Biochemist: The target is an SCP2 domain-containing protein: MPDPKTDFEKNLPEKISSDPDNAKSIDAVFLFKISGDEGGTWTVNCKDDPGVKEGESGDPDCTLELTSEDWQTISDNPSSAMQLYFQGKLKVSGDAMKATKLQQLLG

The starting binder is an antibody Fv: VH: QVQLQQSGGGLVQPGGSMKIFCAASGFTEGILVYDWVRQSPEKGLEWVAEIQPGIMGTETYYAESVKGRFTITRDDSKSRMSLQMNSLRAEDTGIYYCSGREPESDYWGQGTTVTVSS VL: DIQLTQTPLSLPVSLGDQASISCRSSQSLVFDDGVTLFHWYLQKPGQSPKLLIYKVSNRASGVPDRFSGSGSGTDFTLKISSVEAEDLGVYFCSQTYDPWTFGGGTKLEIK

Backbone model:
Amino acid sequence: MPDPKTDFEKNLPEKISSDPDNAKSIDAVFLFKISGDEGGTWTVNCKDDPGVKEGESGDPDCTLELTSEDWQTISDNPSSAMQLYFQGKLKVSGDAMKATKLQQLLG
Amino acid sequence: QVQLQQSGGGLVQPGGSMKIFCAASGFTEGILVYDWVRQSPEKGLEWVAEIQPGIMGTETYYAESVKGRFTITRDDSKSRMSLQMNSLRAEDTGIYYCSGREPESDYWGQGTTVTVSS
Amino acid sequence: DIQLTQTPLSLPVSLGDQASISCRSSQSLVFDDGVTLFHWYLQKPGQSPKLLIYKVSNRASGVPDRFSGSGSGTDFTLKISSVEAEDLGVYFCSQTYDPWTFGGGTKLEIK
């Protein structure tokens, strides 16, 4: 089971570096704020400097806030994201349509 | 701020086809989900179709009463969505509303009348 | 599908009265996190529906505090503490689990 720290510090950087043009096609910078166990704050650049940085950096196009438990729920079943969004458990601010393109990276 | 402007509609014979449209303006980048909801004196408010983002593009959902006959589509670059209605029946008569939904708010168009009659 | 049954169908009032509208769900809407996707809408004459209360008890932006929602499980209530002329119209309950469904409506009208 992926935890947020492993995903943001290992899996996602590897995915981005293996195909930077796929990441750039998303054309957005995302700020993730994950609360709870193995949580943290990460910036995922899918625009001009593809990669993942710890902490808040740049001017994010979209900010996503959720718990580590809900991150795991989405990782196990990506279709759950829309329900969590309407429940207010996945908070998305900024350009929410850009966030839906993260599937091409996280999948 | 967010405004949904509807167009299309009118009179059509049973078995005919019609396309209706919904255009969003304002701060629309936060609206992921669009729906069509229709209203008639006989059935009140009745959800018809929904379009939302999905894994390999958009995902669409339809009420059983319209499945196979209606197709919802969206063009996010133009903040526009449409409903193609085929094989129309008298029971499809009503006022059709488009709706854009967010977790704490929603936006509704002004409604457009579709009349299916001989 | 989840069916919503509203009572009463018509609610005649005088301005200043308290009003109460009930909605019953055919299935319990209780889920693990306590968040219930149950909502109230107001449709004023000649207008489209407008979100009034979301997630049982949260007032939408611009909705006066004389409106309150409550309930859980299968039973939900909308209350208006002192009816004003702008409150007249048809109230619909709604749930946004799959598929989205609406109650039959309650017409709030002057006696």
């Amino acid at each position: 089971m992926p935890d947020p720290k492993t995903d943001f510090e290992k899996n996602l950087p590897e995915k981005i570096s293996s195909d930077p043009d796929n990441a750039k096609s998303i054309d957005a910078v995302f700020l993730f704020k994950i609360s709870g166990d193995e949580g943290g704050t990460w910036t995922v650049n899918c625009k001009d400097d593809p990669g993942v940085k710890e902490g808040e950096s740049g001017d994010p196009d979209c900010t996503l806030e959720l718990t580590s438990e809900d991150w795991q729920t989405i990782s196990d079943n990506p279709s759950s994201a829309m329900q969590l969004y309407f429940q207010g458990k996945l908070k998305v601010s900024g350009d929410a349509m850009k966030a839906t393109k993260l599937q091409q990276l996280l999948g | 701020q967010v405004q949904l402007q509807q167009s299309g509609g009118g009179l059509v014979q049973p078995g005919g086809s019609m396309k209706i449209f919904c255009a969003a303006s304002g701060f629309t980048e936060g609206i992921l989900v669009y729906d069509w909801v229709r209203q008639s004196p006989e059935k009140g408010l009745e959800w018809v179709a929904e379009i939302q983002p999905g894994i390999m593009g958009t995902e669409t959902y339809y009420a059983e009463s319209v499945k196979g006959r209606f197709t919802i589509t969206r063009d996010d670059s133009k903040s526009r969505m449409s409903l193609q209605m085929n094989s129309l029946r008298a029971e499809d008569t009503g006022i059709y509303y488009c709706s854009g939904r967010e977790p704490e708010s929603d936006y509704w168009g002004q409604g457009t009348t579709v009349t299916v009659s001989s | 599908d989840i069916q919503l049954t509203q009572t009463p169908l018509s609610l005649p009032v005088s301005l200043g009265d308290q009003a109460s509208i009930s909605c019953r769900s055919s299935q319990s809407l209780v889920f693990d996190d306590g968040v219930t996707l149950f909502h109230w809408y107001l449709q004023k004459p000649g207008q489209s529906p407008k979100l009034l209360i979301y997630k049982v008890s949260n007032r939408a932006s611009g909705v006066p505090d004389r409106f309150s929602g409550s309930g859980s499980g299968t039973d939900f209530t909308l209350k208006i503490s002192s009816v004003e002329a702008e409150d007249l119209g048809v109230y619909f309950c709604s749930q946004t689990y799959d598929p989205w469904t609406f109650g039959g409506g309650t017409k709030l009208e002057i006696k």

Where do they meet?

Structural biologist: Mainly around target M82, Y85, F86, M97 and T100, a largely hydrophobic helical surface. Binder residues carry HC or LC for heavy or light chain, target residues go unprefixed, and numbering is sequential along each chain. All structures and effects come from comparing computed predictions, not from measurement.

Biochemist: HC P53 in CDR-H2 touches M82, M97 and T100; HC P103 in CDR-H3 touches Y85 and F86. Does HC P53->T + HC P103->L compromise binding?

Structural biologist: Yes, predicted binding weakens. Leucine keeps both aromatic contacts, but threonine only grazes M97 and T100, and the binder shifts. A polar side chain may suit that patch poorly.

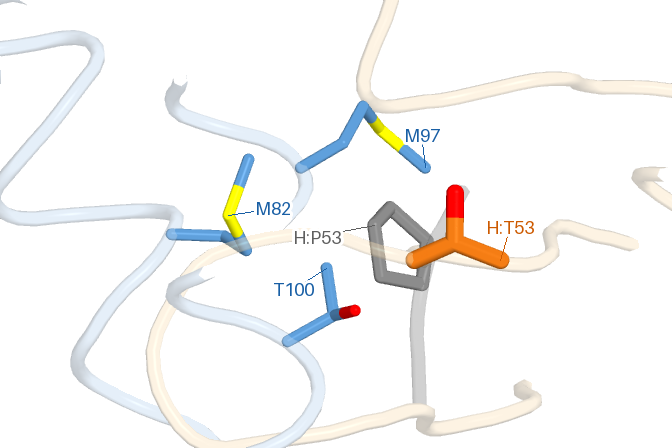
HC P53->T beside M82, M97 and T100, with the old side chain gray, the new orange and target residues blue. Throughout, dashed lines are the polar contacts of just the one model drawn; the text counts only contacts that most of the models share.

Biochemist: LC D33 in CDR-L1 forms a salt bridge with K89. Does HC P53->I + LC D33->S bind more tightly than our template, the starting design?

Structural biologist: No, about as tightly in the model. Isoleucine retains only T100, while serine hydrogen-bonds to Q87, perhaps offsetting the lost contacts.

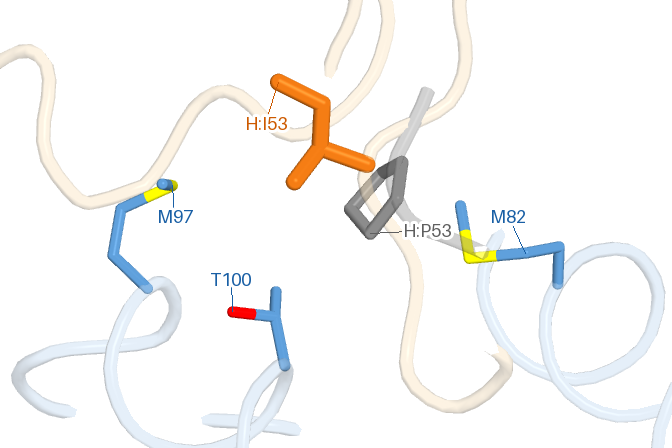
HC P53->I beside M82, M97 and T100.

Biochemist: HC E102 grazes F86, next to HC P103. How does HC E102->Y + HC P103->F affect recognition?

Structural biologist: Predicted recognition suffers badly. No reliable arrangement emerges, so crowding by the new rings is only a guess.

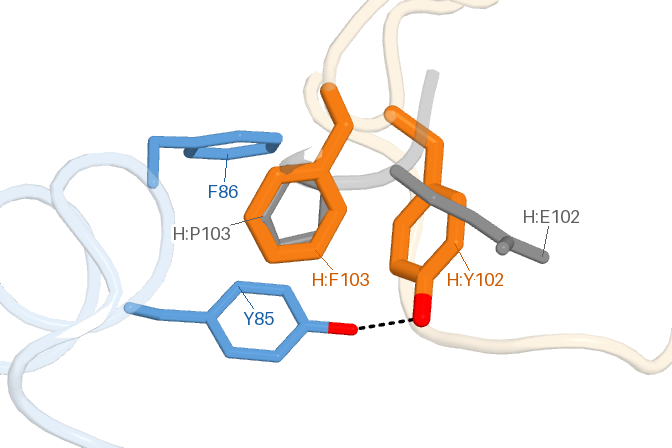
HC E102->Y + HC P103->F beside Y85 and F86.

Biochemist: HC R101 also rests against F86. Does HC R101->K + HC P103->T compromise binding?

Structural biologist: Yes, it is predicted to, and the binder's placement becomes uncertain. Lysine preserves the charge, so arginine's flat guanidinium or proline's rigidity may be what is missing.

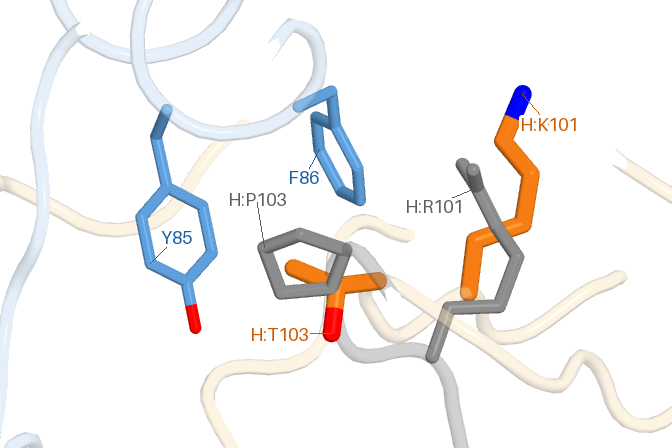
HC R101->K + HC P103->T beside Y85 and F86.

Biochemist: HC V33 in CDR-H1 contacts F86, and HC P53 still meets M82, M97 and T100. Is HC V33->I + HC P53->H tighter?

Structural biologist: No, it should bind less tightly. Both residues grow and might fit poorly, but the model offers no dependable geometry.

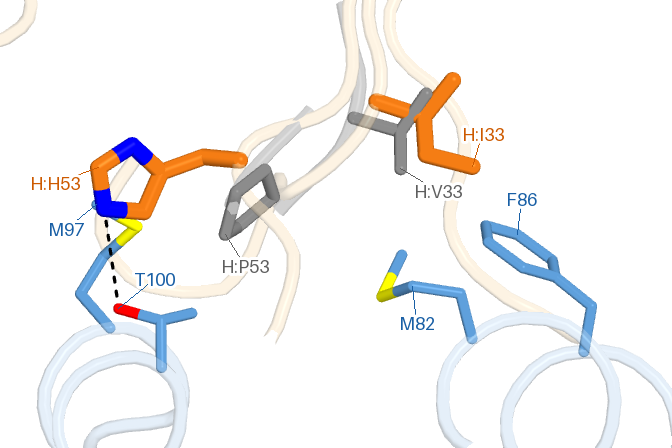
HC V33->I + HC P53->H beside M82, F86, M97 and T100.

Biochemist: The HC G30 backbone hydrogen-bonds to Y85, while HC E102 skims F86. What does HC G30->D + HC E102->I do to recognition?

Structural biologist: Predicted recognition is essentially unchanged. Both replacements only brush the target, and the Y85 bond disappears, as does HC E29's bond to A96. Those bonds seem dispensable.

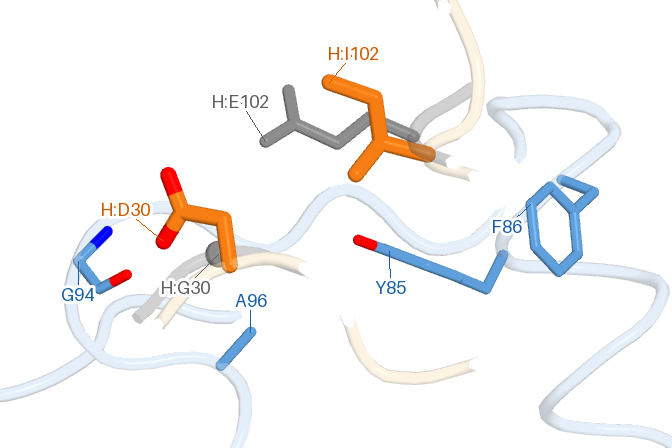
HC G30->D + HC E102->I beside Y85, F86, G94 and A96.

Biochemist: LC L37 lightly touches F86, where HC R101 rests. Does HC R101->W + LC L37->I weaken binding?

Structural biologist: Yes, severely in the prediction, with no trustworthy placement. Both designs replacing this arginine lose ground, suggesting it matters, though neither isolates it.

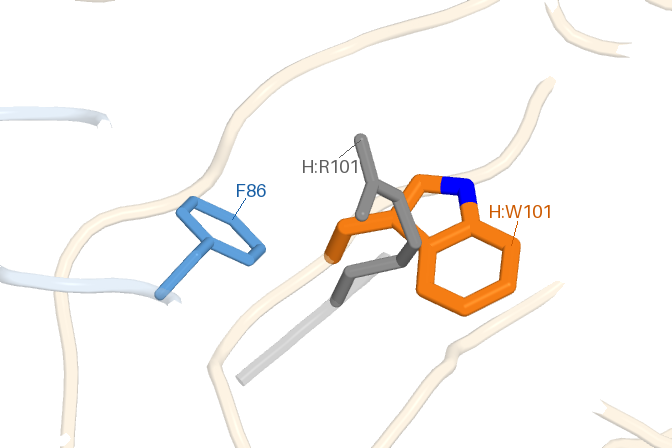
HC R101->W beside F86.

Biochemist: Does HC P103->F + LC D33->Q, replacing the proline against Y85 and F86 and the partner of K89, bind more tightly?

Structural biologist: No, far less tightly by prediction, and without a settled arrangement. I suspect phenylalanine, since every design replacing that proline fares worse.

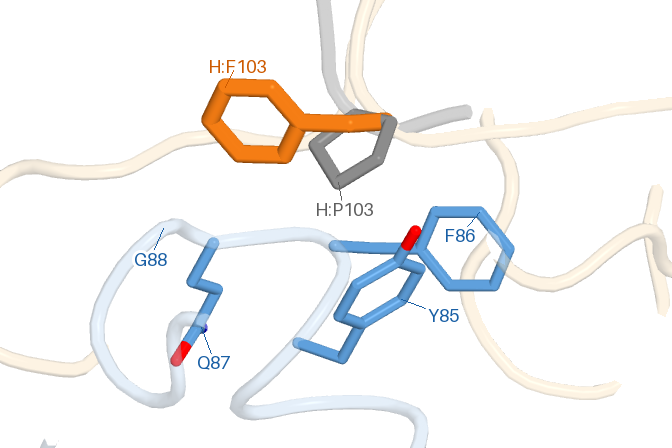
HC P103->F beside Y85, F86, Q87 and G88.

Biochemist: Can you explain how recognition responds to HC G30->V + LC D33->G, changing the partners of Y85 and K89?

Structural biologist: It looks much the same computationally. The binder shifts, valine grazes M97 and glycine makes no lasting contact. The salt bridge appears unnecessary.

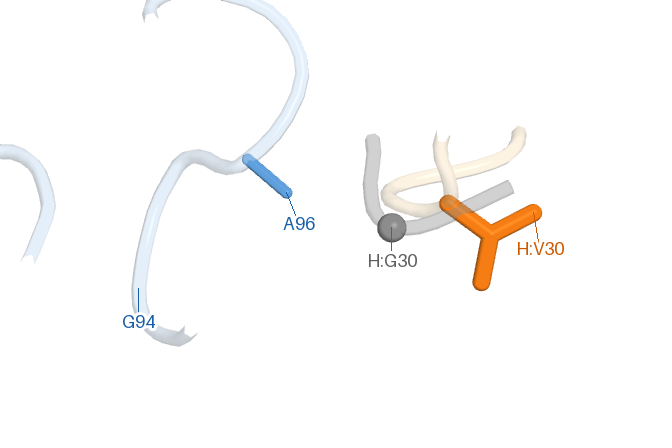
HC G30->V beside G94 and A96.

Biochemist: Neither HC M56 in CDR-H2 nor LC V30 in CDR-L1 consistently touches the target. Does HC M56->R + LC V30->Q compromise binding?

Structural biologist: No, predicted binding improves, and this becomes the template. Neither new residue makes a stable contact, although HC I55 now meets Q103. The contacts leave the gain largely unexplained.

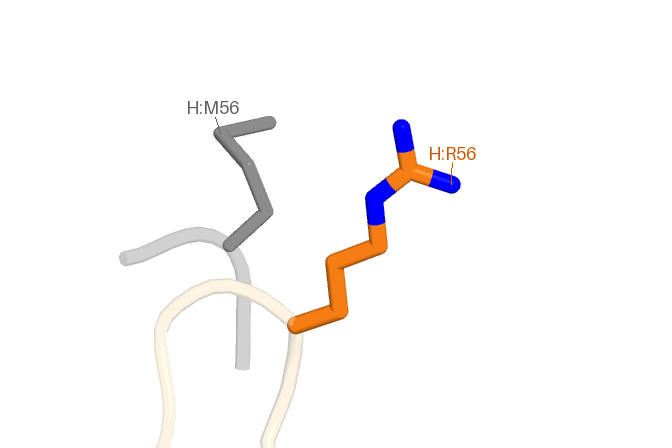
HC M56->R, with no target residue close enough to draw.

Biochemist: HC P53 still touches M82, M97 and T100, while HC G57 has no regular partner. Is HC P53->L + HC G57->I tighter than the new template?

Structural biologist: Yes, much tighter in the model, so both mutations carry forward. Leucine keeps M97 and T100, isoleucine reaches P78, and HC V33 and HC Q52 take up M82. Broader hydrophobic burial probably helps, even as the K89 salt bridge goes.

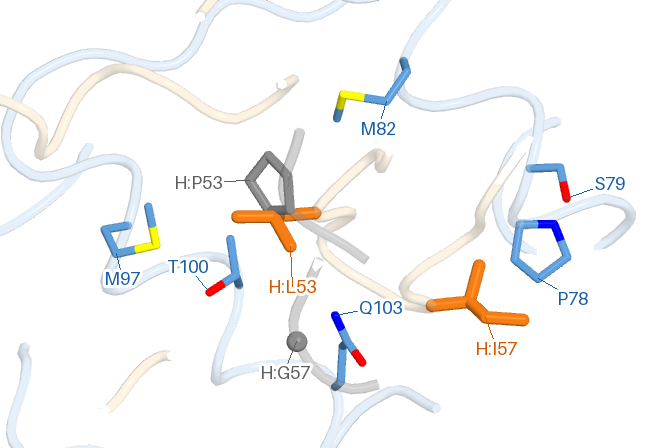
HC P53->L + HC G57->I beside P78, M82, M97 and T100.

Biochemist: LC F31 now lies against Q83 and Q87, and LC L37 brushes Q83 and F86. How does LC F31->Y + LC L37->F affect recognition?

Structural biologist: Little change is predicted, so the template stays. Tyrosine keeps both glutamines and phenylalanine meets F86 and Q87, but losing LC Y97's backbone bond to Q83 may cancel any benefit.

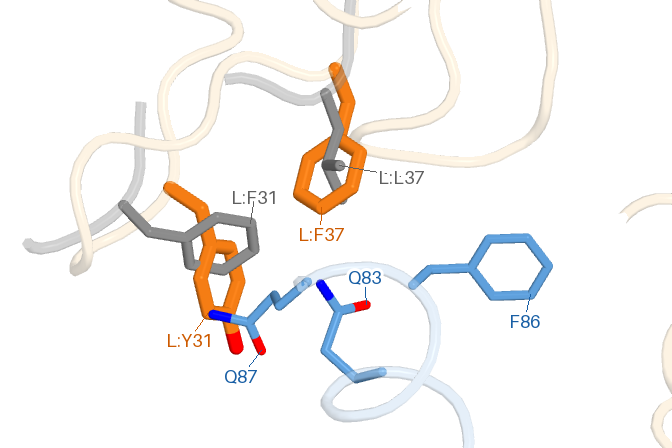
LC F31->Y + LC L37->F beside Q83, F86 and Q87.

Biochemist: In CDR-H2, the HC G54 backbone hydrogen-bonds to Q103, and HC E59 bonds to S79. Does HC G54->M + HC E59->M compromise binding?

Structural biologist: Yes, predicted binding falls sharply. HC M54 keeps the Q103 bond and contacts A81 and M82, but HC L32 loses M82 and HC M59 disengages. Competition for M82 or the missing S79 bond could be responsible.

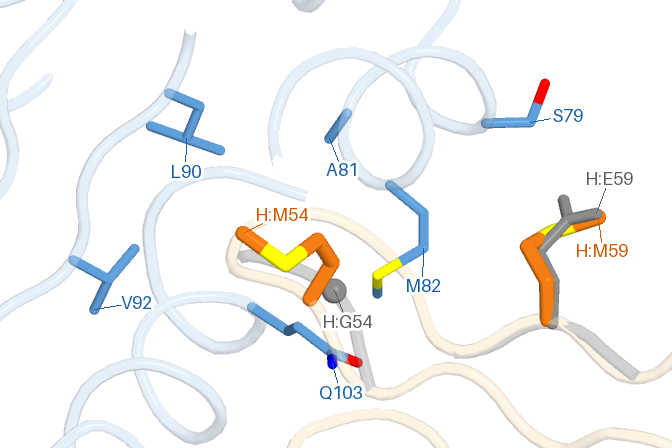
HC G54->M + HC E59->M beside S79, A81, M82 and Q103.

Biochemist: In this template, HC R56 lies against I74 and L106, hydrogen-bonding to S75 and the L106 backbone. LC L37 still skims Q83 and F86. Does HC R56->H + LC L37->Y bind more tightly?

Structural biologist: No, much weaker binding is expected. Histidine touches P78 and L106 without those bonds, tyrosine makes only glancing contacts, and CDR-H2 loses bonds to Q103 and S79. Histidine probably lacks arginine's reach.

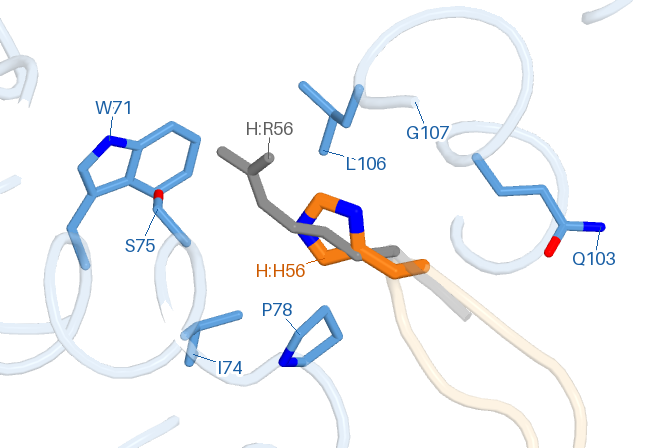
HC R56->H beside I74, S75, P78 and L106.

Biochemist: HC Q52 contacts M82, and HC T58 hydrogen-bonds to Q103. What happens to recognition with HC Q52->A + HC T58->D?

Structural biologist: It suffers greatly in the prediction. Alanine still meets M82 and aspartate bonds to Q103, but HC L32 loses M82 and HC G54 loses its Q103 bond. The mutations may disturb their neighbours' fit.

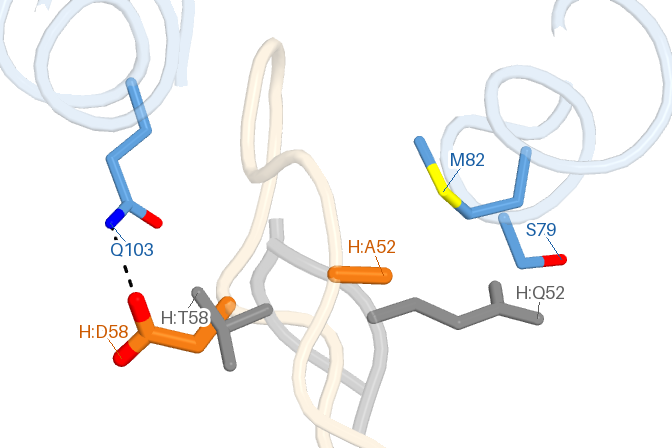
HC Q52->A + HC T58->D beside S79, M82 and Q103.

Biochemist: HC I31 in CDR-H1 grazes M97, and LC D33 now only brushes K89. Does HC I31->F + LC D33->N compromise binding?

Structural biologist: No, it is a predicted improvement and becomes the template. Phenylalanine still only grazes M97, while asparagine hydrogen-bonds to Q87. HC L32 gains V92 and HC I55 gains I74. That packing may contribute, since serine's earlier Q87 bond came with no net gain.

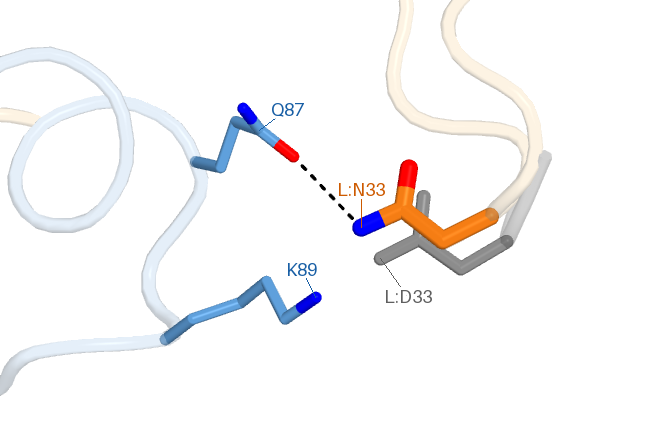
LC D33->N beside Q87 and K89.

Biochemist: HC L32 nestles among M82, Y85, V92 and A96, and HC G54 bonds to Q103. Is HC L32->P + HC G54->R tighter?

Structural biologist: No, modelled binding is far weaker. The binder shifts, proline meets A96, M97 and T100, and arginine bonds to the S79 backbone. CDR-H2 loses its hold on I74, and HC E29 approaches the like-charged D95. Either mutation could distort its loop.

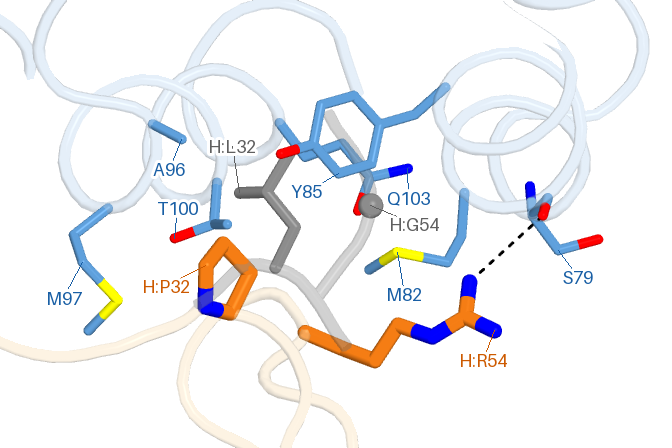
HC L32->P + HC G54->R beside S79, M82, Y85, A96 and Q103.

Biochemist: HC L53 rests on T100, and HC T58 bonds to Q103. How does HC L53->F + HC T58->N affect recognition?

Structural biologist: Predicted recognition holds level, so the template stays. Phenylalanine keeps T100, and asparagine touches Q103 without bonding. HC G54 also loses its Q103 bond, perhaps offset by HC I55 reaching L64 and L90.

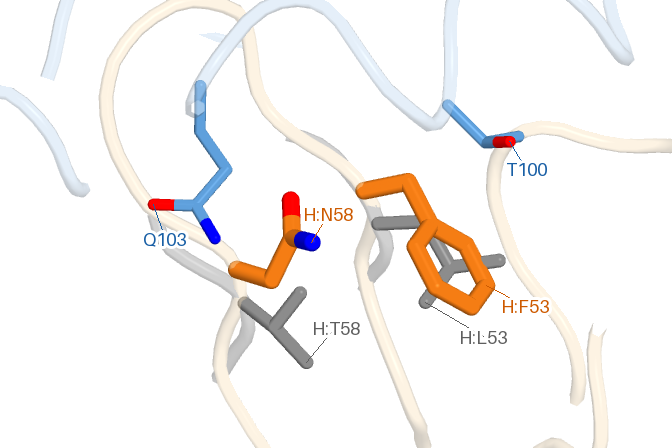
HC L53->F + HC T58->N beside T100 and Q103.

Biochemist: Which design is best overall?

Structural biologist: The one carrying HC I31->F + HC P53->L + HC M56->R + HC G57->I + LC V30->Q + LC D33->N, predicted to bind far better than the start: VH: QVQLQQSGGGLVQPGGSMKIFCAASGFTEGFLVYDWVRQSPEKGLEWVAEIQLGIRITETYYAESVKGRFTITRDDSKSRMSLQMNSLRAEDTGIYYCSGREPESDYWGQGTTVTVSS VL: DIQLTQTPLSLPVSLGDQASISCRSSQSLQFDNGVTLFHWYLQKPGQSPKLLIYKVSNRASGVPDRFSGSGSGTDFTLKISSVEAEDLGVYFCSQTYDPWTFGGGTKLEIK

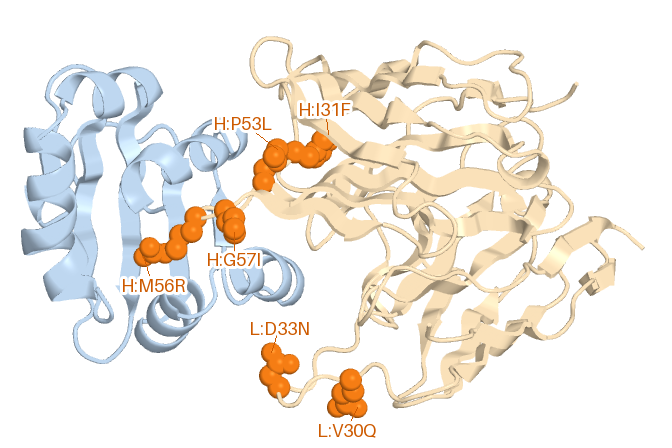
The final complex, with the target pale blue, the binder pale orange and side chains differing from the start as orange spheres.

Biochemist: So what does this target want?

Structural biologist: The predictions favor aliphatic HC L32 and HC V33, together with HC Q52, around M82, and HC R101 and HC P103 against F86. In CDR-H2 they favor a hydrophobic residue like HC L53 on T100, HC I55 and HC I57 on I74 and P78, and the long HC R56 reaching S75 and L106. Hydrogen bonds complete the site, from HC G54, HC I55 and HC T58 to Q103, LC N33 to Q87, and LC K55 to the F86 backbone. The K89 salt bridge looks optional.

They disfavor aromatics in place of HC R101 or HC P103, polar replacements for HC L53, bulk at HC G54, proline at HC L32, and shortening HC Q52 or HC R56. Because the mutations come in pairs, each individual preference remains an inference.